Target: Arsenite methyltransferase (the sequence may be one domain of it).

Target sequence: MSLLTTTHVCPTEISIILNNRIRRWLQNPRKILGPYIKEGMDVLEVGCGPGFFTLDMARMVGENGQVVAVDLQEGMLAKVREKIRRIGTGLNIVLHKCDEDRIGVSGNFDFVFLFYMVHEVVDKEAFFRELESLLKKDGQIYIAEPPLHVSKKAFEETVMIAGKAGFTVVDRPKRFPDKIIVLKKA

Starting binder sequence: DDWFGDDDDDDVDDDDAEGMLKFAERYLRPVIRLMRELAGRDDPVSKLAMKELLKRGYRAFRKAERYARKFHKPRRLRRLRRLMRRILYIYRNR

In silico complex, binder last:
């Protein structure tokens, strides 16, 4: 496949395209999510940003599943909406703008995906209690945090807070350099 | 998503620095691959993409080089410099 297939691309668009190509090579969504997402699942993504993982998750759950993608910033959701219009027609994606202090969705989810966002949550205890009410009994939560923005100590404090909210660690995947855990209800 | 921004993390320990260095090495590989795909192309979009890849590679290299020096990782520093020399070679011969 050609790296760049269009003419009249501005420098900013070139930067975005290249970043996405590099990031997909380093953080391939299907490789990361394949062990966790099955067709028909209801998936919650908190902190979806511009939707790097969102459409891949929607393709993985298929027509009988759903992805609820949540972000604090309306500008990010607008980017996801445009991406859906451009390359995601027919995907079952629900977009939701959250508040600083709550996710604010209803439902029961098979899988919750938290990528590079938990360190930004002010009240982590309330956040995990809300997630506990949203996760199915046999559901899983995947948390990844970046290497240099989140210390080992801070990451383990987050794990302890999740434990107090009724979760237990069932796996610690090694995908260098991220700090990663998988949680289930205790 | 700026893994190699100018913000310095004051609480970086040796394990975090090792992780950053390994990540920088992994990051430079797709940069090199993409630069090789673009080498020899004369269209304006490919030329801009080549400049952008050089800039991204150098940015990652500079941050990783600082950490390799600060945490005394000479083997990582040599490997990083080898990868960066490859990037510069591709760019000179673009």
């Amino acid at each position: 496949m050609s790296l760049l297939t269009t003419t009249h691309v501005c420098p900013t668009e070139i930067s975005i395209i290249l970043n996405n190509r590099i990031r997909r090579w380093l953080q391939n969504p299907r490789k990361i999510l394949g062990p966790y997402i099955k067709e028909g699942m209801d998936v919650l993504e908190v902190g979806c940003g511009p939707g790097f993982f969102t459409l891949d998750m929607a393709r993985m759950v298929g027509e009988n599943g759903q992805v609820v993608a949540v972000d604090l910033q309306e500008g990010m959701l607008a980017k996801v909406r445009e991406k859906i219009r451009r390359i995601g027609t027919g995907l079952n994606i629900v977009l939701h703008k959250c508040d600083e202090d709550r996710i604010g969705v209803s439902g029961n989810f098979d899988f919750v995906f938290l990528f590079y966002m938990v360190h930004e949550v002010v009240d982590k205890e309330a956040f995990f209690r809300e997630l506990e009410s949203l996760l199915k009994k046999d559901g899983q939560i995947y948390i990844a945090e970046p290497p240099l923005h989140v210390s080992k100590k801070a990451f383990e404090e987050t794990v302890m807070i999740a434990g107090k909210a009724g979760f237990t660690v069932v796996d610690r995947p090694k995908r260098f350099p991220d700090k990663i855990i998988v949680l289930k209800k205790a | 998503d700026d893994w190699f921004g100018d913000d310095d993390d004051d609480d970086v320990d040796d394990d975090d620095a090792e992780g950053m260095l390994k990540f920088a090495e992994r990051y430079l590989r797709p940069v090199i691959r993409l630069m090789r795909e673009l080498a020899g192309r004369d269209d304006p979009v490919s030329k801009l993409a080549m400049k952008e890849l050089l800039k991204r590679g150098y940015r990652a290299f500079r941050k990783a080089e600082r950490y390799a020096r600060k945490f005394h990782k000479p083997r990582r520093l040599r490997r990083l410099r080898r990868l960066m020399r490859r990037i510069l070679y591709i760019y000179r011969n673009r």

Structures and outcomes alike are computed, not measured: the effects described here are what a structural model considers likely, and none has been verified.

## Candidate 1: Leu38 to Lys

Q: If the Leu38 to Lys variant of the starting design were made, would it lose grip on the target?

A: No, its predicted grip stays about the same, so the starting design remains the best design so far. Leu38 sits on the binder's first helix and has only a marginal contact with the target's Leu3. Lys38 instead comes close to the target's Arg21, a like charge. Elsewhere, the binder's Asp13 gains a salt bridge with the target's Lys152, while the binder's Pro30 loses its packing on the target's Leu26. A likely reason for the flat result is that Leu38 had little contact to lose.

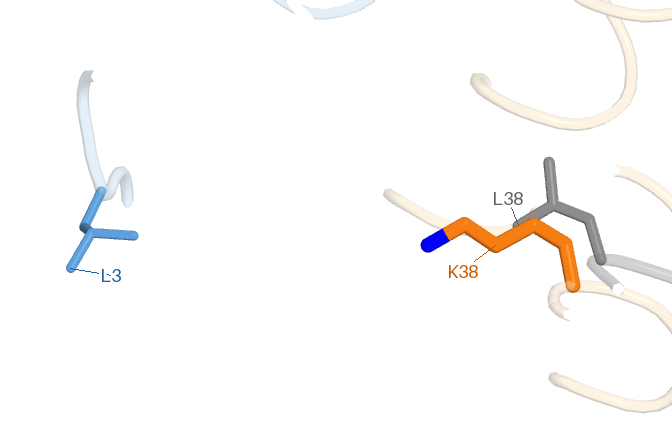
Close-up of Leu38 to Lys, with the old side chain in gray, the new one in orange and the target's Leu3 in blue. Each close-up shows one of several predicted models, with close polar atoms joined by dashes; the description keeps to bonds found in a majority of the models.

## Candidate 2: Asp9 to Gln with Phe23 to Asn

Q: I only have budget for variants that improve binding. Does the pair Asp9 to Gln and Phe23 to Asn qualify?

A: It doesn't; predicted binding goes down, and neither substitution is kept. Asp9, in the binder's N-terminal loop, only grazes the target's Leu148 and His149, and Gln9 has no steady contact at all. Phe23, on the first helix, packs against the target's Leu26 and Pro177; Asn23 keeps Pro177 but trades Leu26 for Phe176. The binder's Val12, Tyr27 and Arg56 each lose a packing contact too. Replacing an aromatic ring with a small polar side chain at a greasy site probably hurts, though the pair was tried together and the blame cannot be divided.

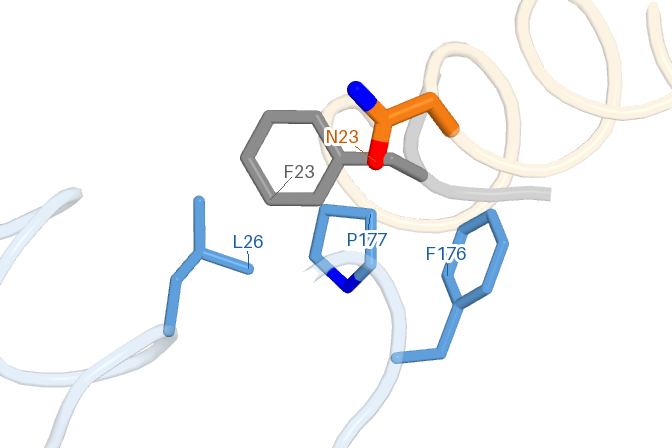
Close-up of Phe23 to Asn, with the target's Leu26, Phe176 and Pro177.

## Candidate 3: Tyr27 to Asn

Q: Does Tyr27 to Asn reduce the binder's affinity for the target?

A: Yes, predicted affinity drops by a large margin, and Tyr27 stays. On the first helix, Tyr27 lays its ring against the target's Ile22 and Leu26. Asn27 keeps only a faint contact with Leu26, and the whole binder shifts in the model. After the shift, the binder's Trp3 no longer packs on the target's Arg23 and Gln27, and its Lys22 leaves Phe176, although Phe23, Pro30 and Arg56 pick up new contacts. The likely reason is that a short polar side chain cannot replace a large aromatic one between two hydrophobic residues.

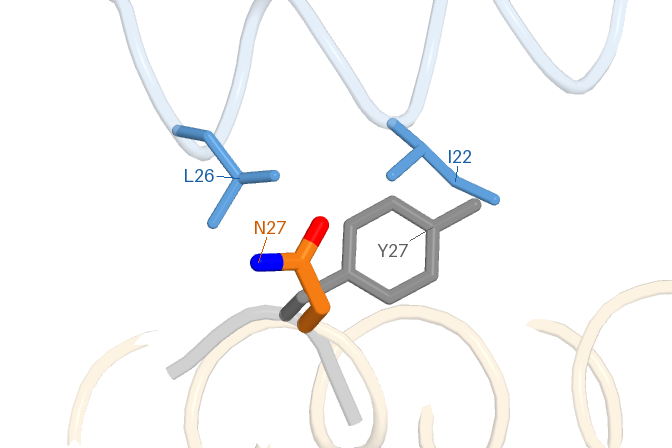
Close-up of Tyr27 to Asn, with the target's Ile22 and Leu26.

## Candidate 4: Arg33 to Asp

Q: Does the Arg33 to Asp variant represent an improvement in binding to the target?

A: No; predicted binding is neither better nor worse, and Arg33 stays. This first-helix residue has a slight contact with the target's Trp25, and Asp33 has the same slight contact, even though the charge is reversed. The one other difference is that the side chain of the binder's Arg56 loses its hydrogen bond to the backbone of the target's Ser15. Arg33 probably contributes too little here for its charge to matter.

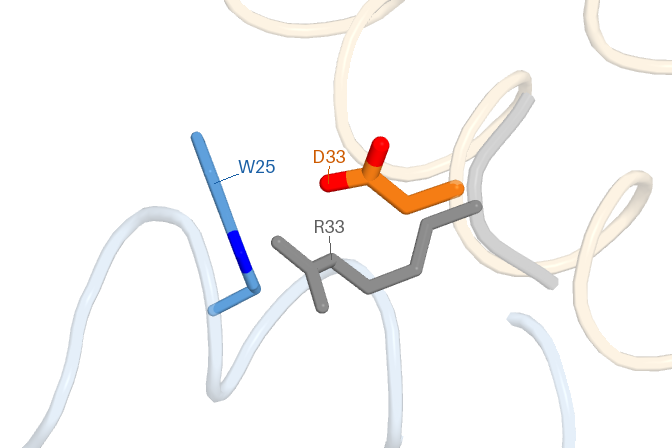
Close-up of Arg33 to Asp, with the target's Trp25.

## Candidate 5: Lys22 to Tyr with Pro30 to Met

Q: Should I expect Lys22 to Tyr plus Pro30 to Met to leave binding to the target intact, or change it?

A: Change it, for the worse, and by a large margin in the prediction; both substitutions are dropped. Both residues are on the first helix. Tyr22 packs on the target's Phe176 just as Lys22 does. Met30 keeps Pro30's contact with the target's Trp25 but loses the one with Leu26. Nearby, the side chain of the binder's Arg26 loses its hydrogen bonds to the backbones of the target's Leu26 and Phe176, while the binder's Asp7 and Asp8 gain contacts with His149 and Leu148. These contacts do not explain so large a drop, nor show which substitution causes it.

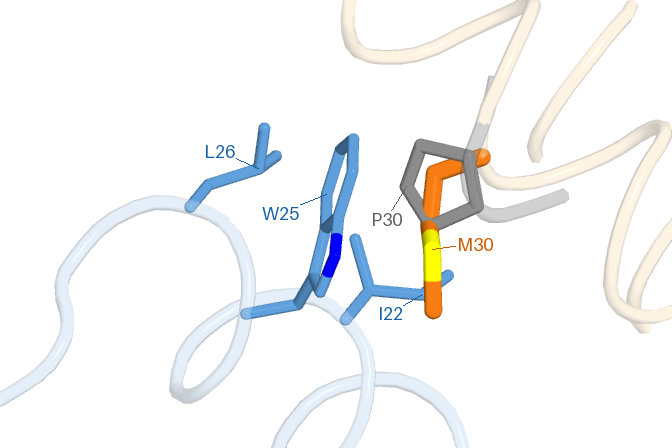
Close-up of Pro30 to Met, with the target's Ile22, Trp25 and Leu26.

## Candidate 6: Arg56 to Met

Q: If the Arg56 to Met variant were made, would it lose grip on the target?

A: No, its grip is predicted to tighten, and Met56 is carried forward in a new best design so far. On the second helix, Arg56 hydrogen-bonds to the target's Ser15 and Asn19 and packs on Asn19. Met56 gives up every one of those hydrogen bonds, keeps the packing on Asn19 and adds Leu18. In the binder's loop, Asp7, Asp8 and Asp9 gain contacts with the target's His149 and Leu148. A plausible reading is that an uncharged, flexible, greasy side chain suits the surface around Leu18 better than a charged one.

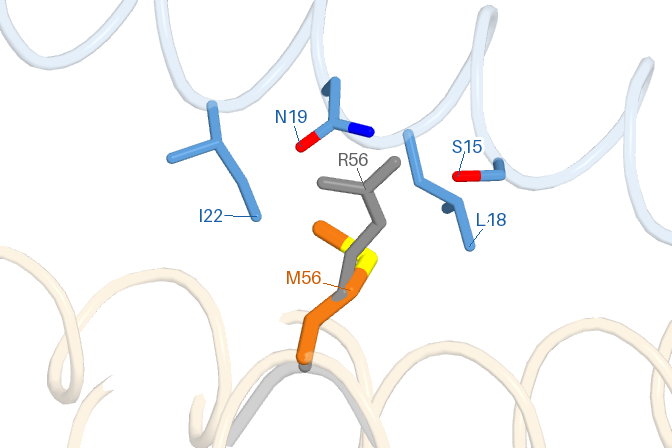
Close-up of Arg56 to Met, with the target's Ser15, Leu18, Asn19 and Ile22.

## Candidate 7: Trp3 to Phe with Ala49 to Leu

Q: I only have budget for variants that improve binding. Does Trp3 to Phe with Ala49 to Leu qualify?

A: It doesn't; predicted binding goes down by a large margin, and both original residues stay. In the loop, Trp3 packs on the target's Arg23, Leu26 and Gln27 and hydrogen-bonds to Tyr116. Phe3 keeps Arg23 and Gln27 but loses Leu26 and, having no polar group on its ring, the hydrogen bond. On the second helix, Ala49 sits lightly near the target's Ile14 and Leu18, whereas Leu49 packs on both and on Leu3 and Leu4. More contact at 49 does not rescue the pair, and its extra bulk may even be a burden, but the two effects are not separated.

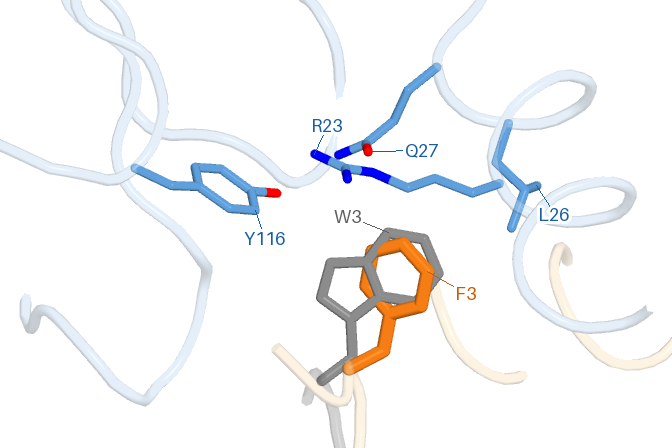
Close-up of Trp3 to Phe, with the target's Arg23, Leu26, Gln27 and Tyr116.

## Candidate 8: Pro30 to Val

Q: Does Pro30 to Val reduce the binder's affinity for the target?

A: No, predicted affinity seems steady, and Pro30 stays for now. Pro30 packs on the target's Ile22 and Trp25; Val30 holds both and adds Leu26. Against that, the binder's Trp3 loses its contact with Leu26, Asp7 loses its backbone hydrogen bond to His149, and Asp8 leaves Leu148. Val and Pro are both compact and hydrophobic, which probably explains why the exchange is tolerated.

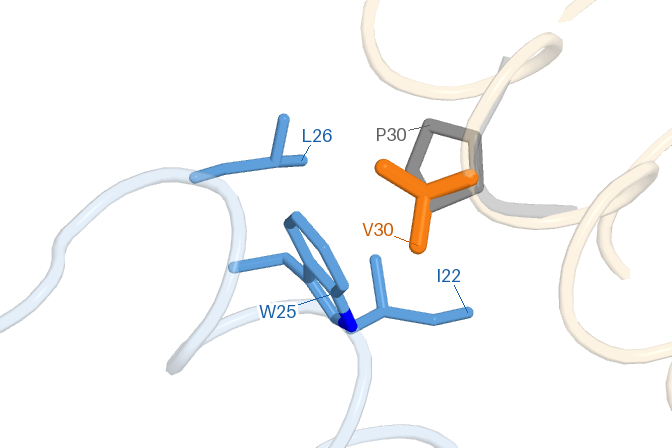
Close-up of Pro30 to Val, with the target's Ile22, Trp25 and Leu26.

## Candidate 9: Leu53 to Trp

Q: Does the Leu53 to Trp variant represent an improvement in binding to the target?

A: No, a regression, and a large one in the prediction; Leu53 stays. This second-helix residue packs on the target's Leu18. Trp53 keeps that contact and reaches Ile22 as well, but the binder's Leu34 loses its packing on the target's Arg21 and Ile22. The likely reason is size: the much larger ring appears to crowd out a neighbor.

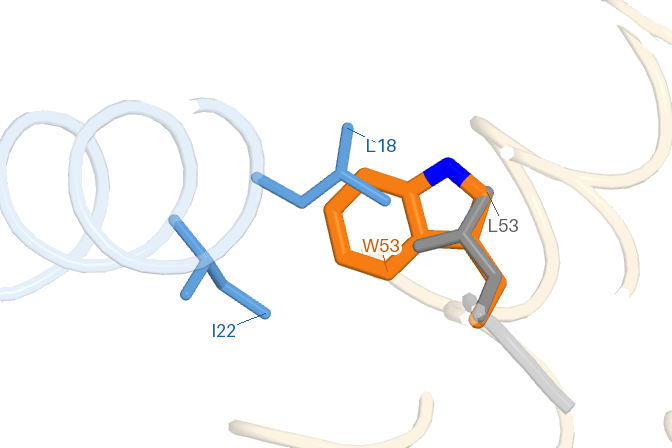
Close-up of Leu53 to Trp, with the target's Leu18 and Ile22.

## Candidate 10: Phe23 to Gln with Leu48 to Arg

Q: Should I expect Phe23 to Gln plus Leu48 to Arg to leave binding to the target intact, or change it?

A: Change it, for the worse, according to the prediction; neither substitution is kept. Gln23 packs on the target's Phe176 and Pro177, losing the Leu26 contact that Phe23 has. On the second helix, Leu48 packs on the target's Cys10, Pro11 and Ile14, and Arg48 keeps only the last two. The binder's Trp3 also loses its hydrogen bond to Tyr116, although Arg26 and Glu52 gain contacts. Both changes put polar groups where hydrophobic ones had been, a likely cost, but their shares are unknown.

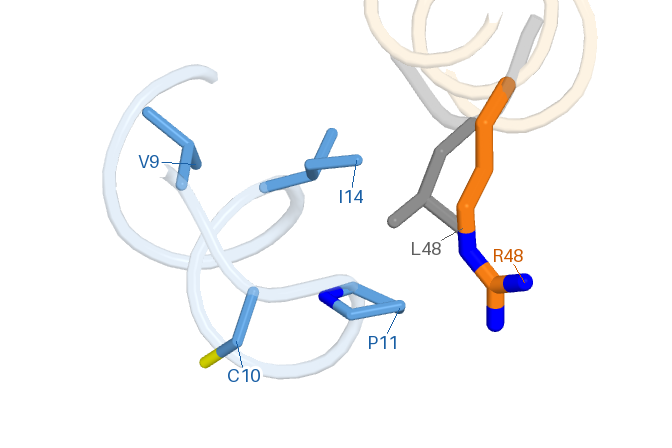
Close-up of Leu48 to Arg, with the target's Val9, Cys10, Pro11 and Ile14.

## Candidate 11: Asp7 to Val with Leu48 to Thr

Q: If the variant with Asp7 to Val and Leu48 to Thr were made, would it lose grip on the target?

A: No, its predicted grip stays about the same, so Asp7 and Leu48 remain. In the loop, Asp7 packs on the target's His149 and hydrogen-bonds to it through its backbone; Val7 packs on Leu148 instead. Thr48 keeps Leu48's contacts with Pro11 and Ile14 and swaps Cys10 for Val9. The binder's Asp8 and Asp9 lose contacts with Leu148 and Ser151. Thr is small and only mildly polar, which may be why position 48 accepts it, though a gain and a loss could also be canceling within the pair.

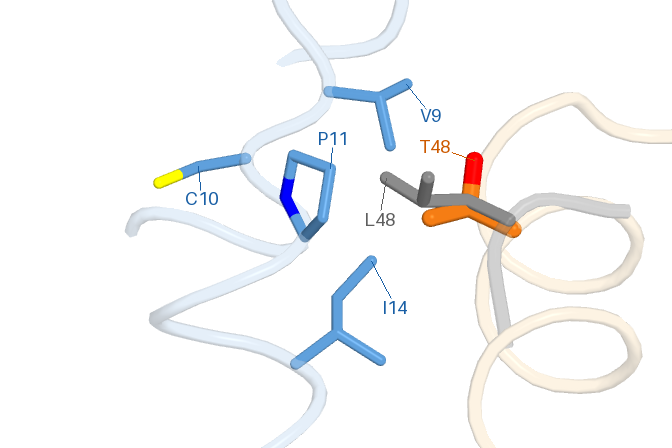
Close-up of Leu48 to Thr, with the target's Val9, Cys10, Pro11 and Ile14.

## Candidate 12: Phe23 to Tyr

Q: I only have budget for variants that improve binding. Does Phe23 to Tyr qualify?

A: It doesn't; predicted binding goes down, and Phe23 stays. Tyr23 packs on the same target residues as Phe23, Leu26 and Pro177. The visible change is in the binder's Trp3, which loses Arg23, Leu26 and its hydrogen bond to Tyr116, gaining only Pro177. The two side chains differ by one hydroxyl, so that added polar group is probably unwelcome at this hydrophobic spot.

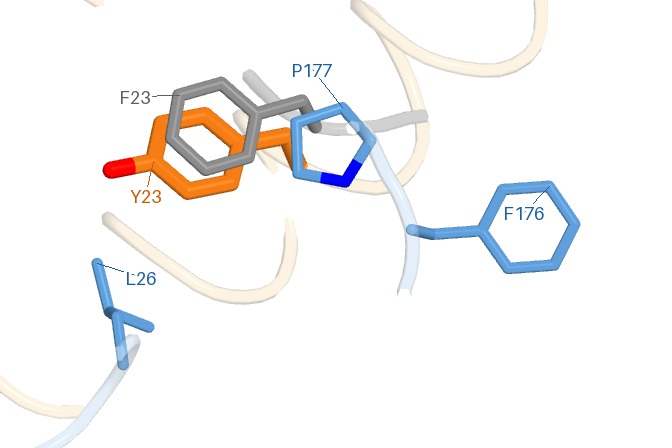
Close-up of Phe23 to Tyr, with the target's Leu26, Phe176 and Pro177.

## Candidate 13: Ala49 to Val with Lys63 to Asn

Q: Does Ala49 to Val together with Lys63 to Asn reduce the binder's affinity for the target?

A: Yes, predicted affinity decreases by a large margin, and both substitutions are dropped. Both lie on the second helix. Val49 packs more fully than Ala49 on the target's Ile14 and Leu18, while Asn63 loses Lys63's packing on Leu148. The binder's Trp3, Asp7 and Asp9 each lose a hydrogen bond to the target. Asn is shorter than Lys, which may explain the lost contact at 63, but the pair does not reveal which change does more harm.

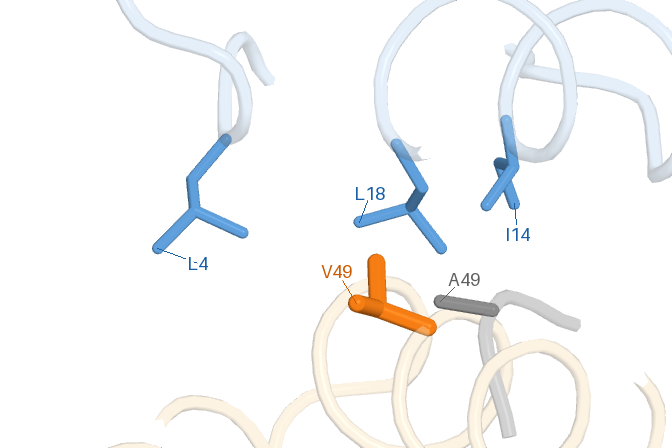
Close-up of Ala49 to Val, with the target's Leu4, Ile14 and Leu18.

## Candidate 14: Arg26 to Trp with Pro30 to Ile

Q: Does the variant with Arg26 to Trp and Pro30 to Ile represent an improvement in binding to the target?

A: No, a regression in the prediction, and both original residues stay. Arg26, on the first helix, packs on the target's Leu26, and its side chain hydrogen-bonds to the backbone of Phe176. Trp26 packs on Ile22, Leu26 and Phe176. Ile30 keeps Pro30's contacts with Ile22 and Trp25. Yet the binder's Trp3, Tyr27 and Met56 each lose a packing contact. Trp26 may be bulky enough to disturb its neighbors, though Ile30 cannot be cleared.

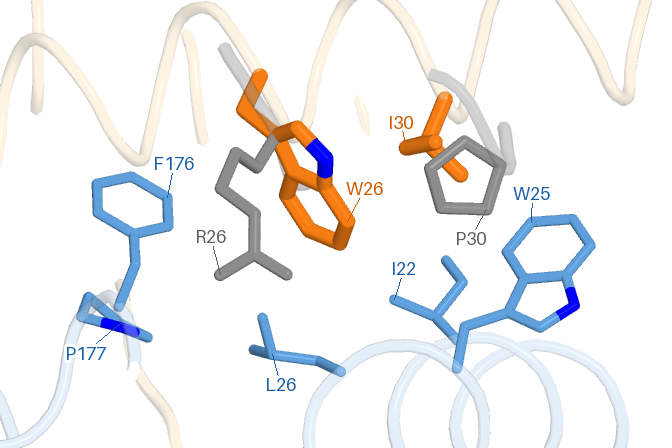
Close-up of Arg26 to Trp and Pro30 to Ile, with the target's Ile22, Trp25, Leu26, Phe176 and Pro177.

## Candidate 15: Arg26 to Met

Q: Should I expect Arg26 to Met to leave binding to the target intact, or change it?

A: Leave it intact, as far as the prediction goes; Arg26 stays. Met26 gives up the packing on the target's Leu26 and the hydrogen bond to the backbone of Phe176, but packs on Phe176 itself. The binder's Trp3 also gains packing on Tyr116. Met's hydrophobic contact probably makes up for the lost polar one.

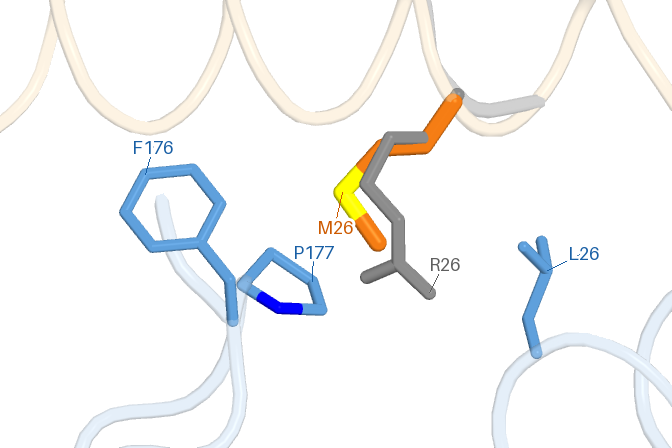
Close-up of Arg26 to Met, with the target's Leu26, Phe176 and Pro177.

## Candidate 16: Asp1 to Phe with Pro30 to Val

Q: If the variant with Asp1 to Phe and Pro30 to Val were made, would it lose grip on the target?

A: No, its grip is predicted to tighten, and Phe1 and Val30 are both carried forward in the new best design so far. Asp1, at the start of the loop, has no steady contact with the target, whereas Phe1 packs on Tyr116, Pro146 and His149. Val30 keeps Ile22 and Trp25 and adds Leu26. Since Val30 alone was predicted to be neutral in this same background, the gain probably comes mostly from Phe1's new hydrophobic contact, unless the two work together.

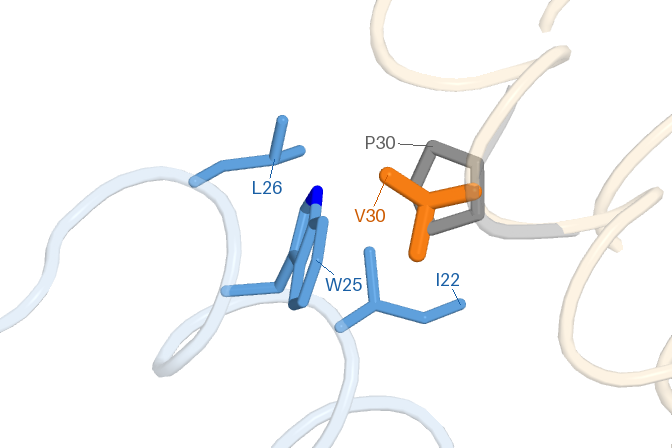
Close-up of Pro30 to Val, with the target's Ile22, Trp25 and Leu26.

## Candidate 17: Asp16 to Glu with Met20 to Phe

Q: I only have budget for variants that improve binding. Does Asp16 to Glu with Met20 to Phe qualify?

A: It qualifies; predicted binding goes up, and Glu16 and Phe20 both join the best design so far. Both are on the first helix. Asp16 has a salt bridge with the target's Lys179 and a side-chain hydrogen bond to the backbone of Lys152. Glu16 keeps both and also packs on Ser151, Lys152 and Lys179. Phe20 packs on Pro147 and Leu148, as Met20 does. The binder's Asp11 and Asp15 lose salt bridges with Lys153 and Lys152. Glu's extra length, with the charge unchanged, may explain its added packing, but the gain belongs to the pair.

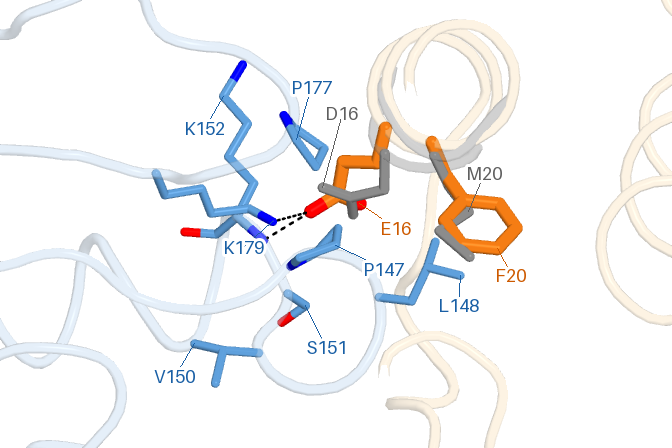
Close-up of Asp16 to Glu and Met20 to Phe, with the target's Pro147, Leu148, Val150, Ser151, Lys152, Pro177 and Lys179.

## Candidate 18: Trp3 to His with Glu16 to Thr

Q: Does Trp3 to His together with Glu16 to Thr reduce the binder's affinity for the target?

A: Yes, predicted affinity seems to decrease, and neither substitution is kept. His3 retains contact with the target's Tyr116 and Pro147 but loses Trp3's packing on Arg23 and Gln27. Thr16 packs only on Pro147, giving up the salt bridge with Lys179 and the hydrogen bond to the backbone of Lys152. The binder's Phe1 moves onto Arg23 and Gln27, leaving Tyr116, Pro146 and His149. Losing Glu16's negative charge beside target lysines is a likely cost, as is Trp3's smaller replacement, but the two are not separated.

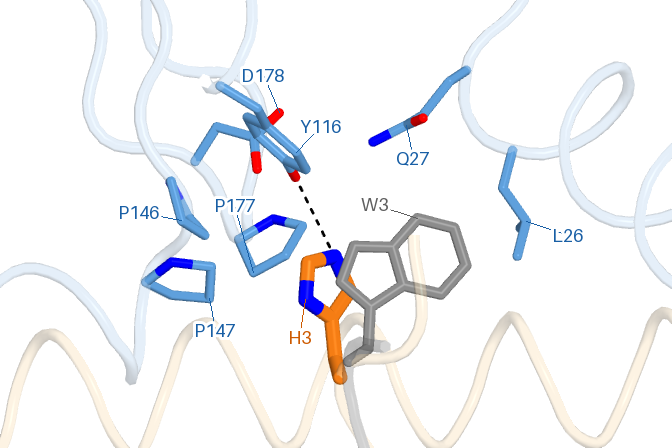
Close-up of Trp3 to His, with the target's Leu26, Gln27, Tyr116, Pro146, Pro147, Pro177 and Asp178.

## The best design overall

Candidate 17 is the best overall, predicted to bind far better than the starting design. It carries Asp1 to Phe, Asp16 to Glu, Met20 to Phe, Pro30 to Val and Arg56 to Met.

Final binder sequence: FDWFGDDDDDDVDDDEAEGFLKFAERYLRVVIRLMRELAGRDDPVSKLAMKELLKMGYRAFRKAERYARKFHKPRRLRRLRRLMRRILYIYRNR

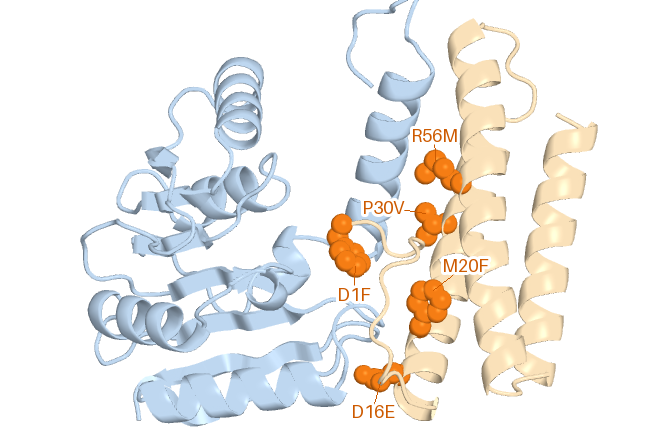
The whole final complex, with the target in pale blue, the binder in pale orange and the side chains that differ from the start shown as orange spheres.

## What this target wants from a binder

The predictions favor a hydrophobic core on the binder's first helix, set against the target's Ile22, Trp25, Leu26 and Pro177. Tyr27 needs its large aromatic ring. Position 23 favors Phe; even Tyr is predicted to be worse. Position 30 accepts compact Val, while Met and Ile appeared only in losing pairs. Position 26 tolerates Arg or Met, but Trp came with a loss.

On the second helix, a medium-sized greasy side chain is favored: Leu at 53, not Trp, and Met at 56 rather than Arg. Leu48 may allow Thr, while Arg there came with a loss. Ala49 is best left small, since both larger replacements appeared in much weaker pairs, though never alone.

In the loop, Trp3 looks worth keeping, and Phe1 probably adds useful contact with Tyr116, Pro146 and His149. Near Lys152 and Lys179, a negative charge at position 16 is favored, with Glu the best version seen. Positions 33 and 38, at the margins, offer little to gain from the changes tried.

Above all, avoid small polar replacements for the central aromatics, and do not assume that a bigger side chain with more contacts is better: several such changes are predicted to weaken binding.